# Designing a nanobody against a NifU domain protein

The target is the NIF system FeS cluster assembly NifU N-terminal domain-containing protein from Pediococcus stilesii.

Target sequence: MLESYTHQVELRNVECGDSFQVFALVEERQIKKISFVGEGCIISKASASMMIDSIHGTKIENIQKQVENFQNMILNKPFDENSLGDLVAFKSLNQFPTRVRCGMLPWHALIQILEEINE

Starting nanobody, numbered sequentially along the chain: QVQLVESGGGLVQAGGSLRLSCAASRRKYFFEPMAWFRQAPGKEREFVAKIDTISGSTTYGDSVKGRFTISRDNAEYLVYLQMDSLKPEDTAVYYCAADYVTSDGVGEEYFKYWGQGTQVTVSS

In silico complex, binder last:
Amino acid sequence: MLESYTHQVELRNVECGDSFQVFALVEERQIKKISFVGEGCIISKASASMMIDSIHGTKIENIQKQVENFQNMILNKPFDENSLGDLVAFKSLNQFPTRVRCGMLPWHALIQILEEINE
Amino acid sequence: QVQLVESGGGLVQAGGSLRLSCAASRRKYFFEPMAWFRQAPGKEREFVAKIDTISGSTTYGDSVKGRFTISRDNAEYLVYLQMDSLKPEDTAVYYCAADYVTSDGVGEEYFKYWGQGTQVTVSS
């Protein structure tokens, strides 16, 4: 069975040894399916899994708000803690440059996909 | 498409200072990393400085180390290049560059997004 997708992004973080390809099926301004394939450290894999859980089944507008919320948390700007839920565990990464890069990698991939959708 | 826009270029006498700034056309998401490059007429594009916008870690090209300072404003999603002790050989078009993918590299191949450049001219 062949998977179909509309968007593909390749990501690398040389310091962590992370190398991911991200595939997304976008229809009717919704991400219907998103998957990661490749190698990653524990932090990047956890971040990707939790990010997908956080945005699954929601509309692009809500995904954009969640992305902004997560990046605000990392940048020490005001953010909605309740909306992030368990993702708040990543807040302390902003004190550790190598770890923060791993945590942000899947979110950067999602940002690139959102920009390609031309929202 | 996201576009980077440089500003702050101009004409300055040797020994003087200029501050360049770079903004994305859409300030909704931040980049990691951001960098400055420059290209003098007839020469290859040269790395100037890079900053990791989250950590603030910086890297400089040898020819500008100690004279130029890269910085960022995460609240406004801006990156700056403070250029002090300018020399005629600093005359070039300065380009802002960015990517969403973290990299140790300083080559132009590591950056996906580029501005159109701003001219800096240093007179003797």

All structures, and all verdicts on whether a mutation strengthens, weakens or maintains binding, come from computation rather than measurement.

## 1. P33Q + T102L

What happens with glutamine in CDR1 and leucine in CDR3? The pair is expected to help, and this design becomes the reference. T102 packed against target R101, and the larger leucine also reaches target E15. Position 33 makes no lasting contact before or after, but neighboring E32 now packs on target R101 and hydrogen-bonds to target H108. Either mutation could be responsible.

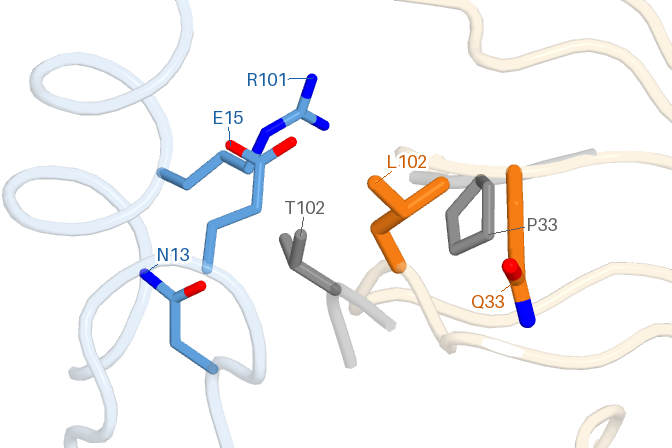
T102L and P33Q near target N13, E15 and R101, with old side chains gray, new ones orange and target residues blue. Throughout, dashed lines are the polar contacts of just the one model drawn; some don't hold up in repeat predictions, and the text doesn't count them.

## 2. Y100L + G107S

How do two more CDR3 mutations fare? They are expected to help, and both carry forward. Leucine keeps the tyrosine's backbone hydrogen bond to target H108 and its packing on H108 and I111, but lets go of Q112 and E115. Binder Y29 and V2 gain hydrogen bonds to E115, so the smaller residue may make room for them. Position 107 has no steady contact either way, and its share is unknown.

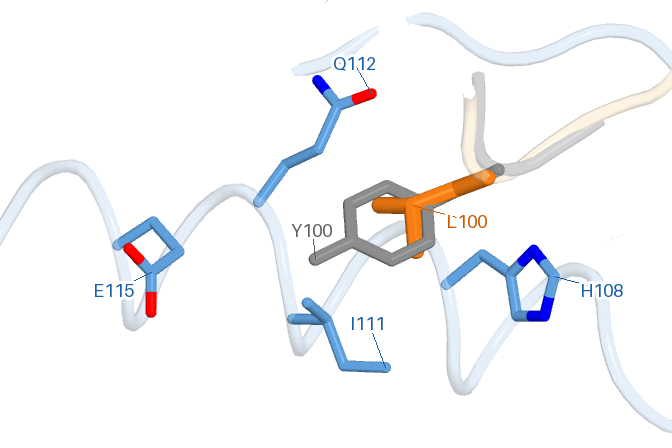
Y100L with target H108, I111, Q112 and E115.

## 3. Y29F + I54L

What if CDR1 loses a hydroxyl and CDR2 trades isoleucine for its isomer? This is expected to hurt, so the reference stands. F29 still packs on target I111 and E115 but cannot hydrogen-bond to E115. L54 keeps target V100 and R101 while losing P97. Either loss could matter.

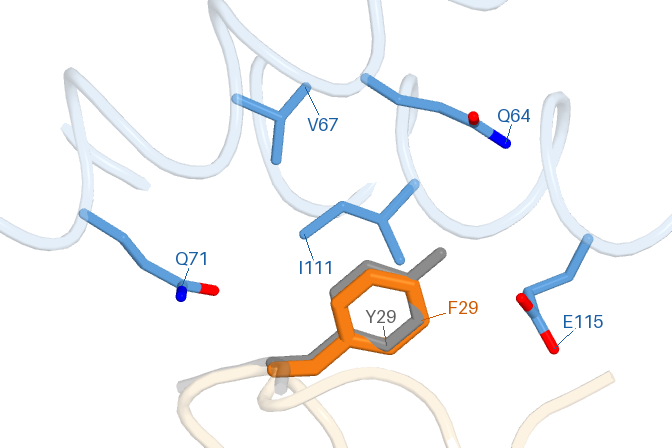
Y29F with target Q64, V67, Q71, I111 and E115.

## 4. Y29Q

Can glutamine stand in for this tyrosine? The swap is expected to hurt and is dropped. Q29 touches only target I111, and both it and binder V2 lose hold of E115. Polarity alone seems insufficient: tyrosine offers a broad ring for packing and a hydroxyl at the far end.

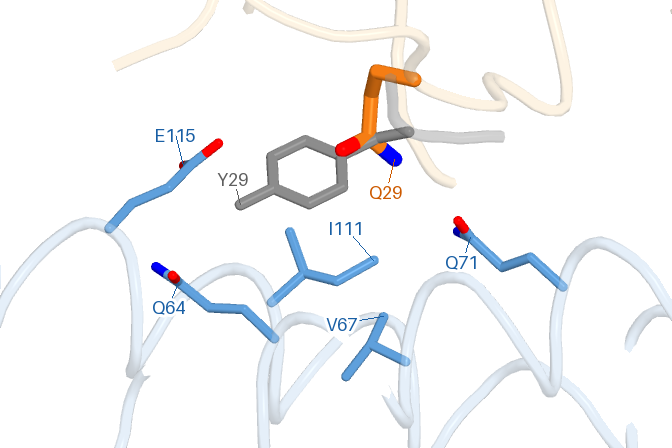
Y29Q with target Q64, V67, Q71, I111 and E115.

## 5. D52V

What about valine in place of a CDR2 aspartate? It is expected to hurt badly and is rejected. D52 sat near the like-charged target E15 but formed a salt bridge with target R101. With valine, the nanobody cannot be placed reliably on the target, suggesting that the salt bridge outweighs any repulsion.

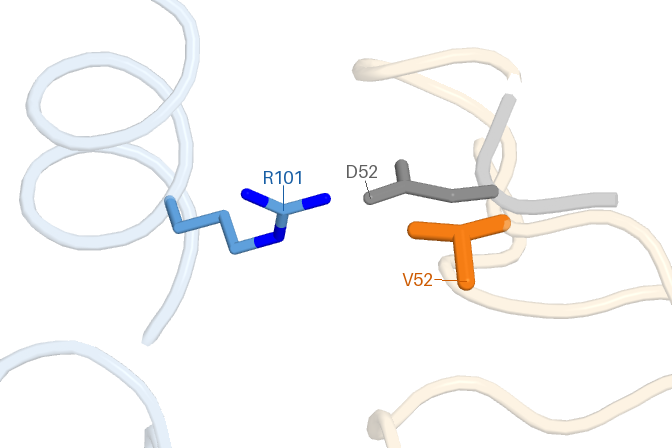
D52V with target R101.

## 6. F30I

Does CDR1 position 30 do better with a ring or a branched chain? Isoleucine is expected to help, giving a new reference. It retains the backbone hydrogen bond to target Q71 and the packing on Q71 and L75, and adds I74 and M104. Binder E32 and I54 also settle against M104. The compact side chain probably fits this hydrophobic helical patch more closely.

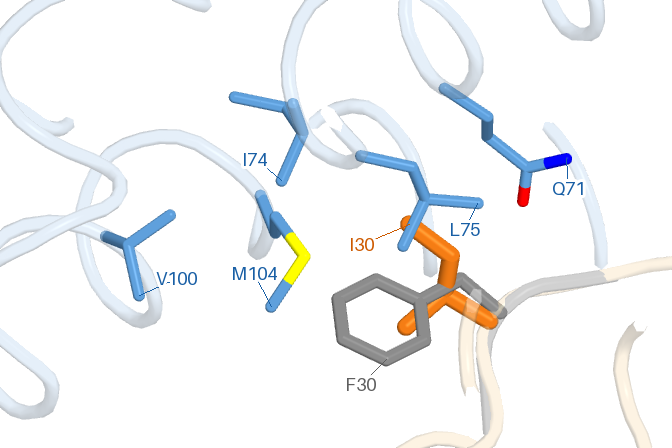
F30I with target Q71, I74, L75, V100 and M104.

## 7. I30N + S103F

How does the design respond to an amide in CDR1 and a ring in CDR3? The combination is expected to hurt severely, and neither stays. N30 keeps target Q71 and L75 but loses I74 and M104, while binder E32 and I54 also leave M104. Position 103 only grazes target V14 with either residue. A polar group on a hydrophobic patch is a plausible cause, though it is not tested alone.

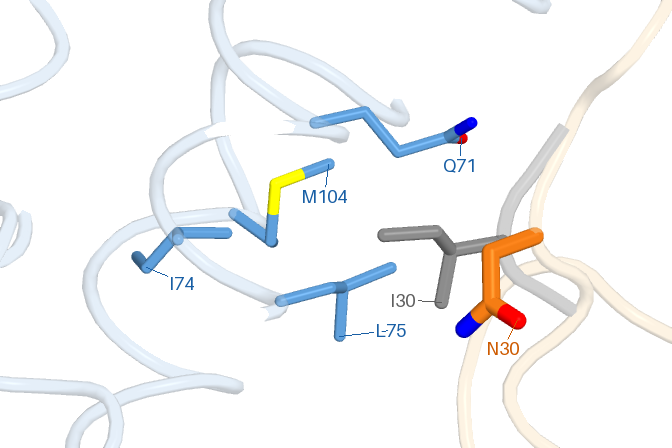
I30N with target Q71, I74, L75 and M104.

## 8. I30V + L102F

What comes of shrinking position 30 while enlarging 102? These mutations are expected to hurt and are set aside. Valine, one carbon shorter, no longer reaches target I74, and binder E32 and I54 again lose M104. L102 packs on target V14 in the current reference, whereas phenylalanine lies against R101. Each gives up a hydrophobic partner.

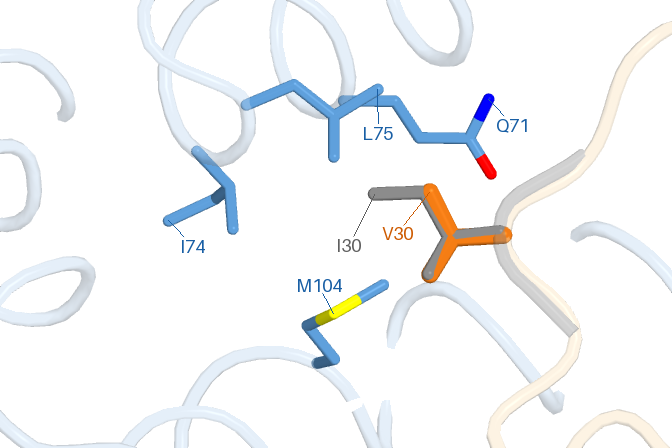
I30V with target Q71, I74, L75 and M104.

## 9. L102F + K112M

And if that phenylalanine comes with a CDR3 methionine? The design is expected to hurt binding greatly, leaving the reference in place. F102 again trades target V14 for R101, while M112 packs on target Q112 as lysine did. Binder V2 loses its hydrogen bond to target E115, Y29 loses V67, and E32 loses M104. The contacts do not clearly explain so large a drop.

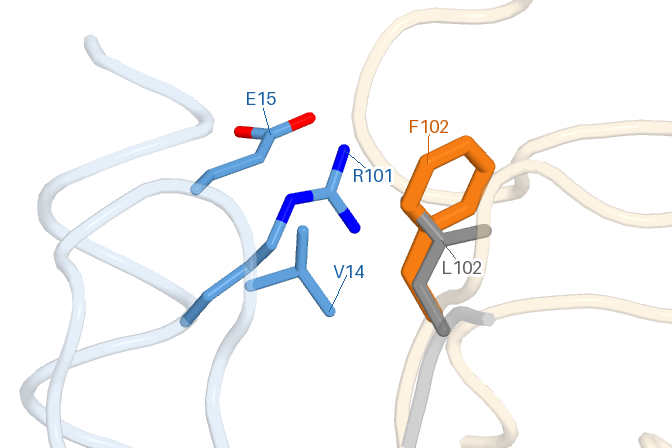
L102F with target V14, E15 and R101.

## 10. Y29R + L102F

Does arginine in CDR1 work alongside F102? Together they are expected to hurt, so both are discarded. R29 keeps target I111 and gains a hydrogen bond to Q64, but abandons V67 and E115. Binder R27 loses its own bond to Q64 and pairs with target E68. F102 moves from target V14 to E15 and R101. The new contacts apparently do not replace the old.

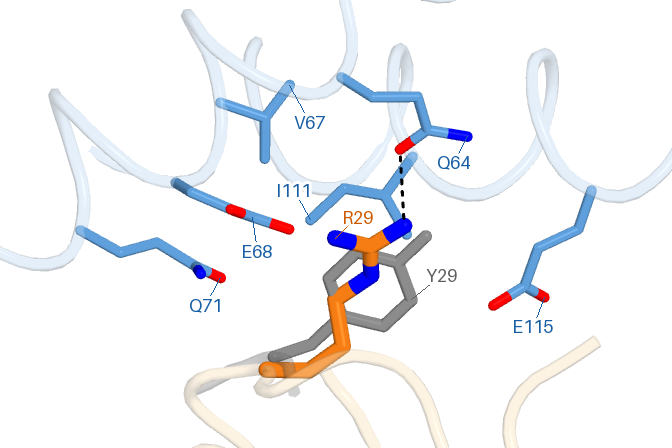
Y29R with target Q64, V67, E68, Q71, I111 and E115.

## 11. K28S + Y29F

What follows from mutating two CDR1 neighbors? They are expected to hurt substantially and are not kept. S28 packs on target E68 but lacks the backbone hydrogen bond that K28 made to Q71. F29 loses target V67 and the hydrogen bond to E115, and binder R27 releases Q64. Several of the loop's attachments loosen at once.

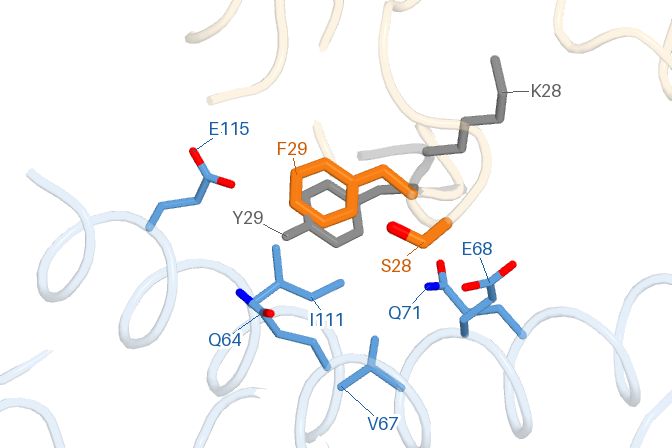
Y29F and K28S with target Q64, V67, E68, Q71, I111 and E115.

## 12. S103G

Does it matter if this CDR3 serine loses its side chain? Binding is expected to stay about the same, and the reference is retained. Both residues merely brush target V14, so the serine side chain probably contributes little.

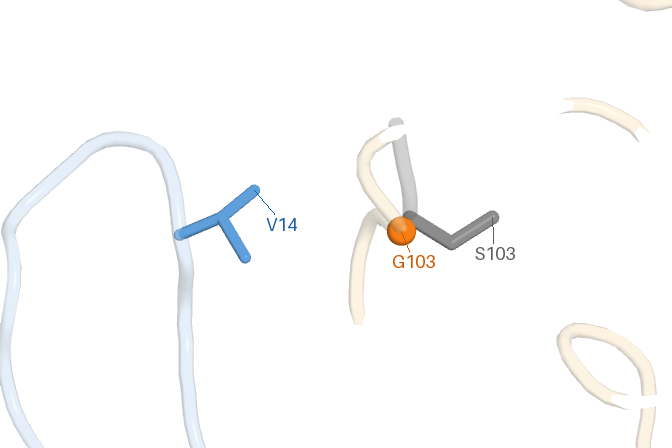
S103G with target V14.

## 13. L100F + L102F

What if both CDR3 leucines become aromatic? Little change is expected, and the leucines remain. F100 keeps target H108 and I111 and adds Q112, although binder V101 loses H108. F102 exchanges target V14 for E15 and R101. Gains and losses may cancel, and F102 evidently does not always lower the prediction.

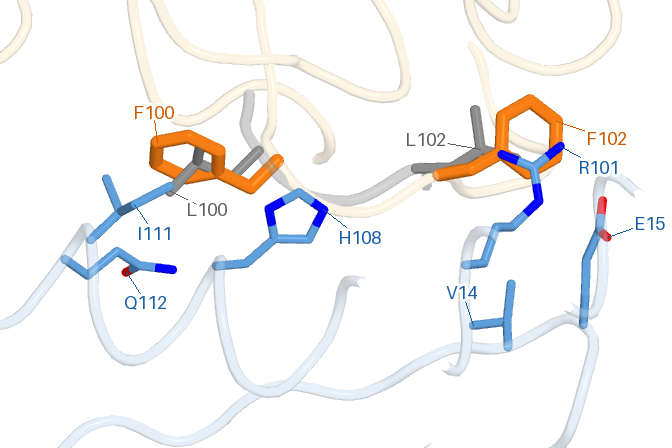
L100F and L102F with target V14, E15, R101, H108, I111 and Q112.

## 14. R27N + Y29F

How does F29 fare with asparagine earlier in CDR1? This pairing is expected to hurt and goes no further. R27 packed on and hydrogen-bonded to target Q64, whereas the shorter N27 only skims E115. F29 once more lacks target V67 and the bond to E115. Both positions lose a hydrogen bond, so neither can be singled out.

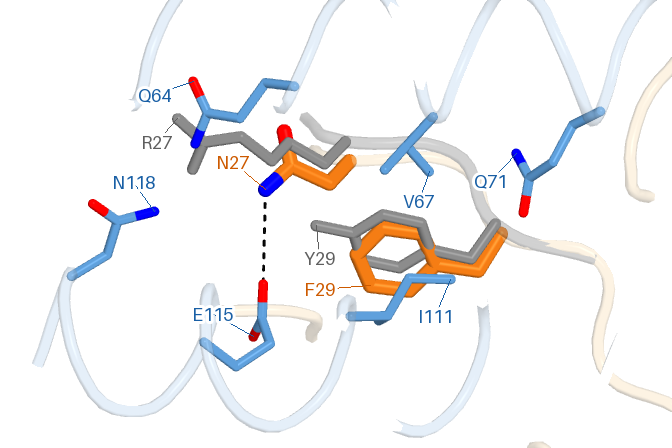
Y29F and R27N with target Q64, V67, Q71, I111, E115 and N118.

## 15. Y29R + L100F

What does R29 do in the company of F100? The two are expected to hurt, and the reference holds. This time R29 forms a salt bridge with target E115 as well as bonding to Q64, but again loses V67. F100 adds target Q112, while binder V101 loses H108 and R27 loses its bond to Q64. An opposite charge seems not to replace tyrosine's combination of packing and hydrogen bonding.

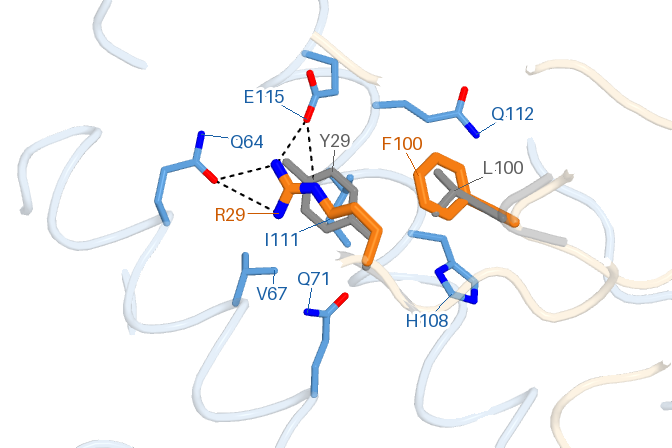
Y29R and L100F with target Q64, V67, Q71, H108, I111, Q112 and E115.

## 16. R27G + D52Y

What about glycine in CDR1 with tyrosine in CDR2? They are expected to hurt heavily and are rejected. No trustworthy bound structure emerges. The mutations remove the side chains that hydrogen-bonded to target Q64 and formed a salt bridge with target R101. Since D52V alone had the same result, losing the aspartate may be enough.

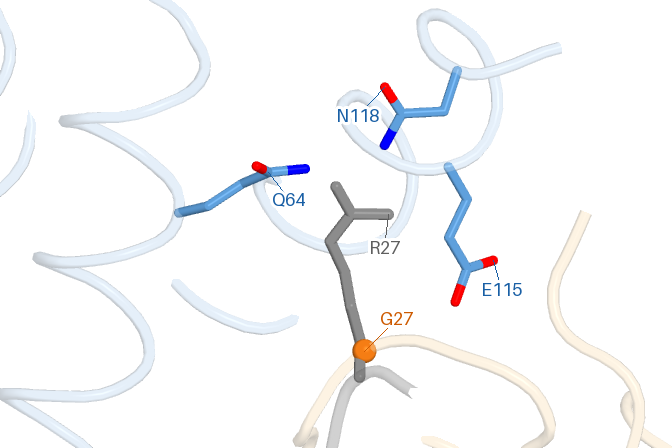
R27G with target Q64, E115 and N118.

## What the target wants

The best overall is design 6, carrying F30I + P33Q + Y100L + T102L + G107S. It is predicted to bind far better than the start, with a confidently modelled interface.

Final sequence: QVQLVESGGGLVQAGGSLRLSCAASRRKYIFEQMAWFRQAPGKEREFVAKIDTISGSTTYGDSVKGRFTISRDNAEYLVYLQMDSLKPEDTAVYYCAADLVLSDGVSEEYFKYWGQGTQVTVSS

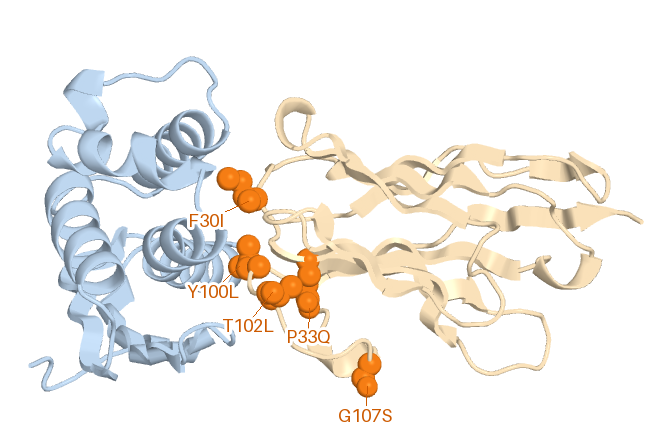
The final complex, with the target pale blue, the binder pale orange and side chains that differ from the start as orange spheres.

The predictions favor three features most clearly, each supported by a lone mutation. Binder position 30 suits isoleucine, packed against target I74, L75 and M104. Position 29 suits tyrosine, which packs on target V67 and I111 and hydrogen-bonds to E115. Position 52 suits an acid facing target R101, which binder E32 also pairs with.

With less certainty, they favor leucine at binder position 100 against target H108 and I111, and at 102 against target V14, though phenylalanines at both together do about as well. They also support keeping R27 at target Q64, K28 at Q71 and I54 on the patch around P97 and M104. Binder position 103 tolerates serine or glycine.

The changes to avoid, as modelled, are removing the acid at 52, replacing Y29 even with an aromatic or positively charged residue, and probably making position 30 shorter or polar.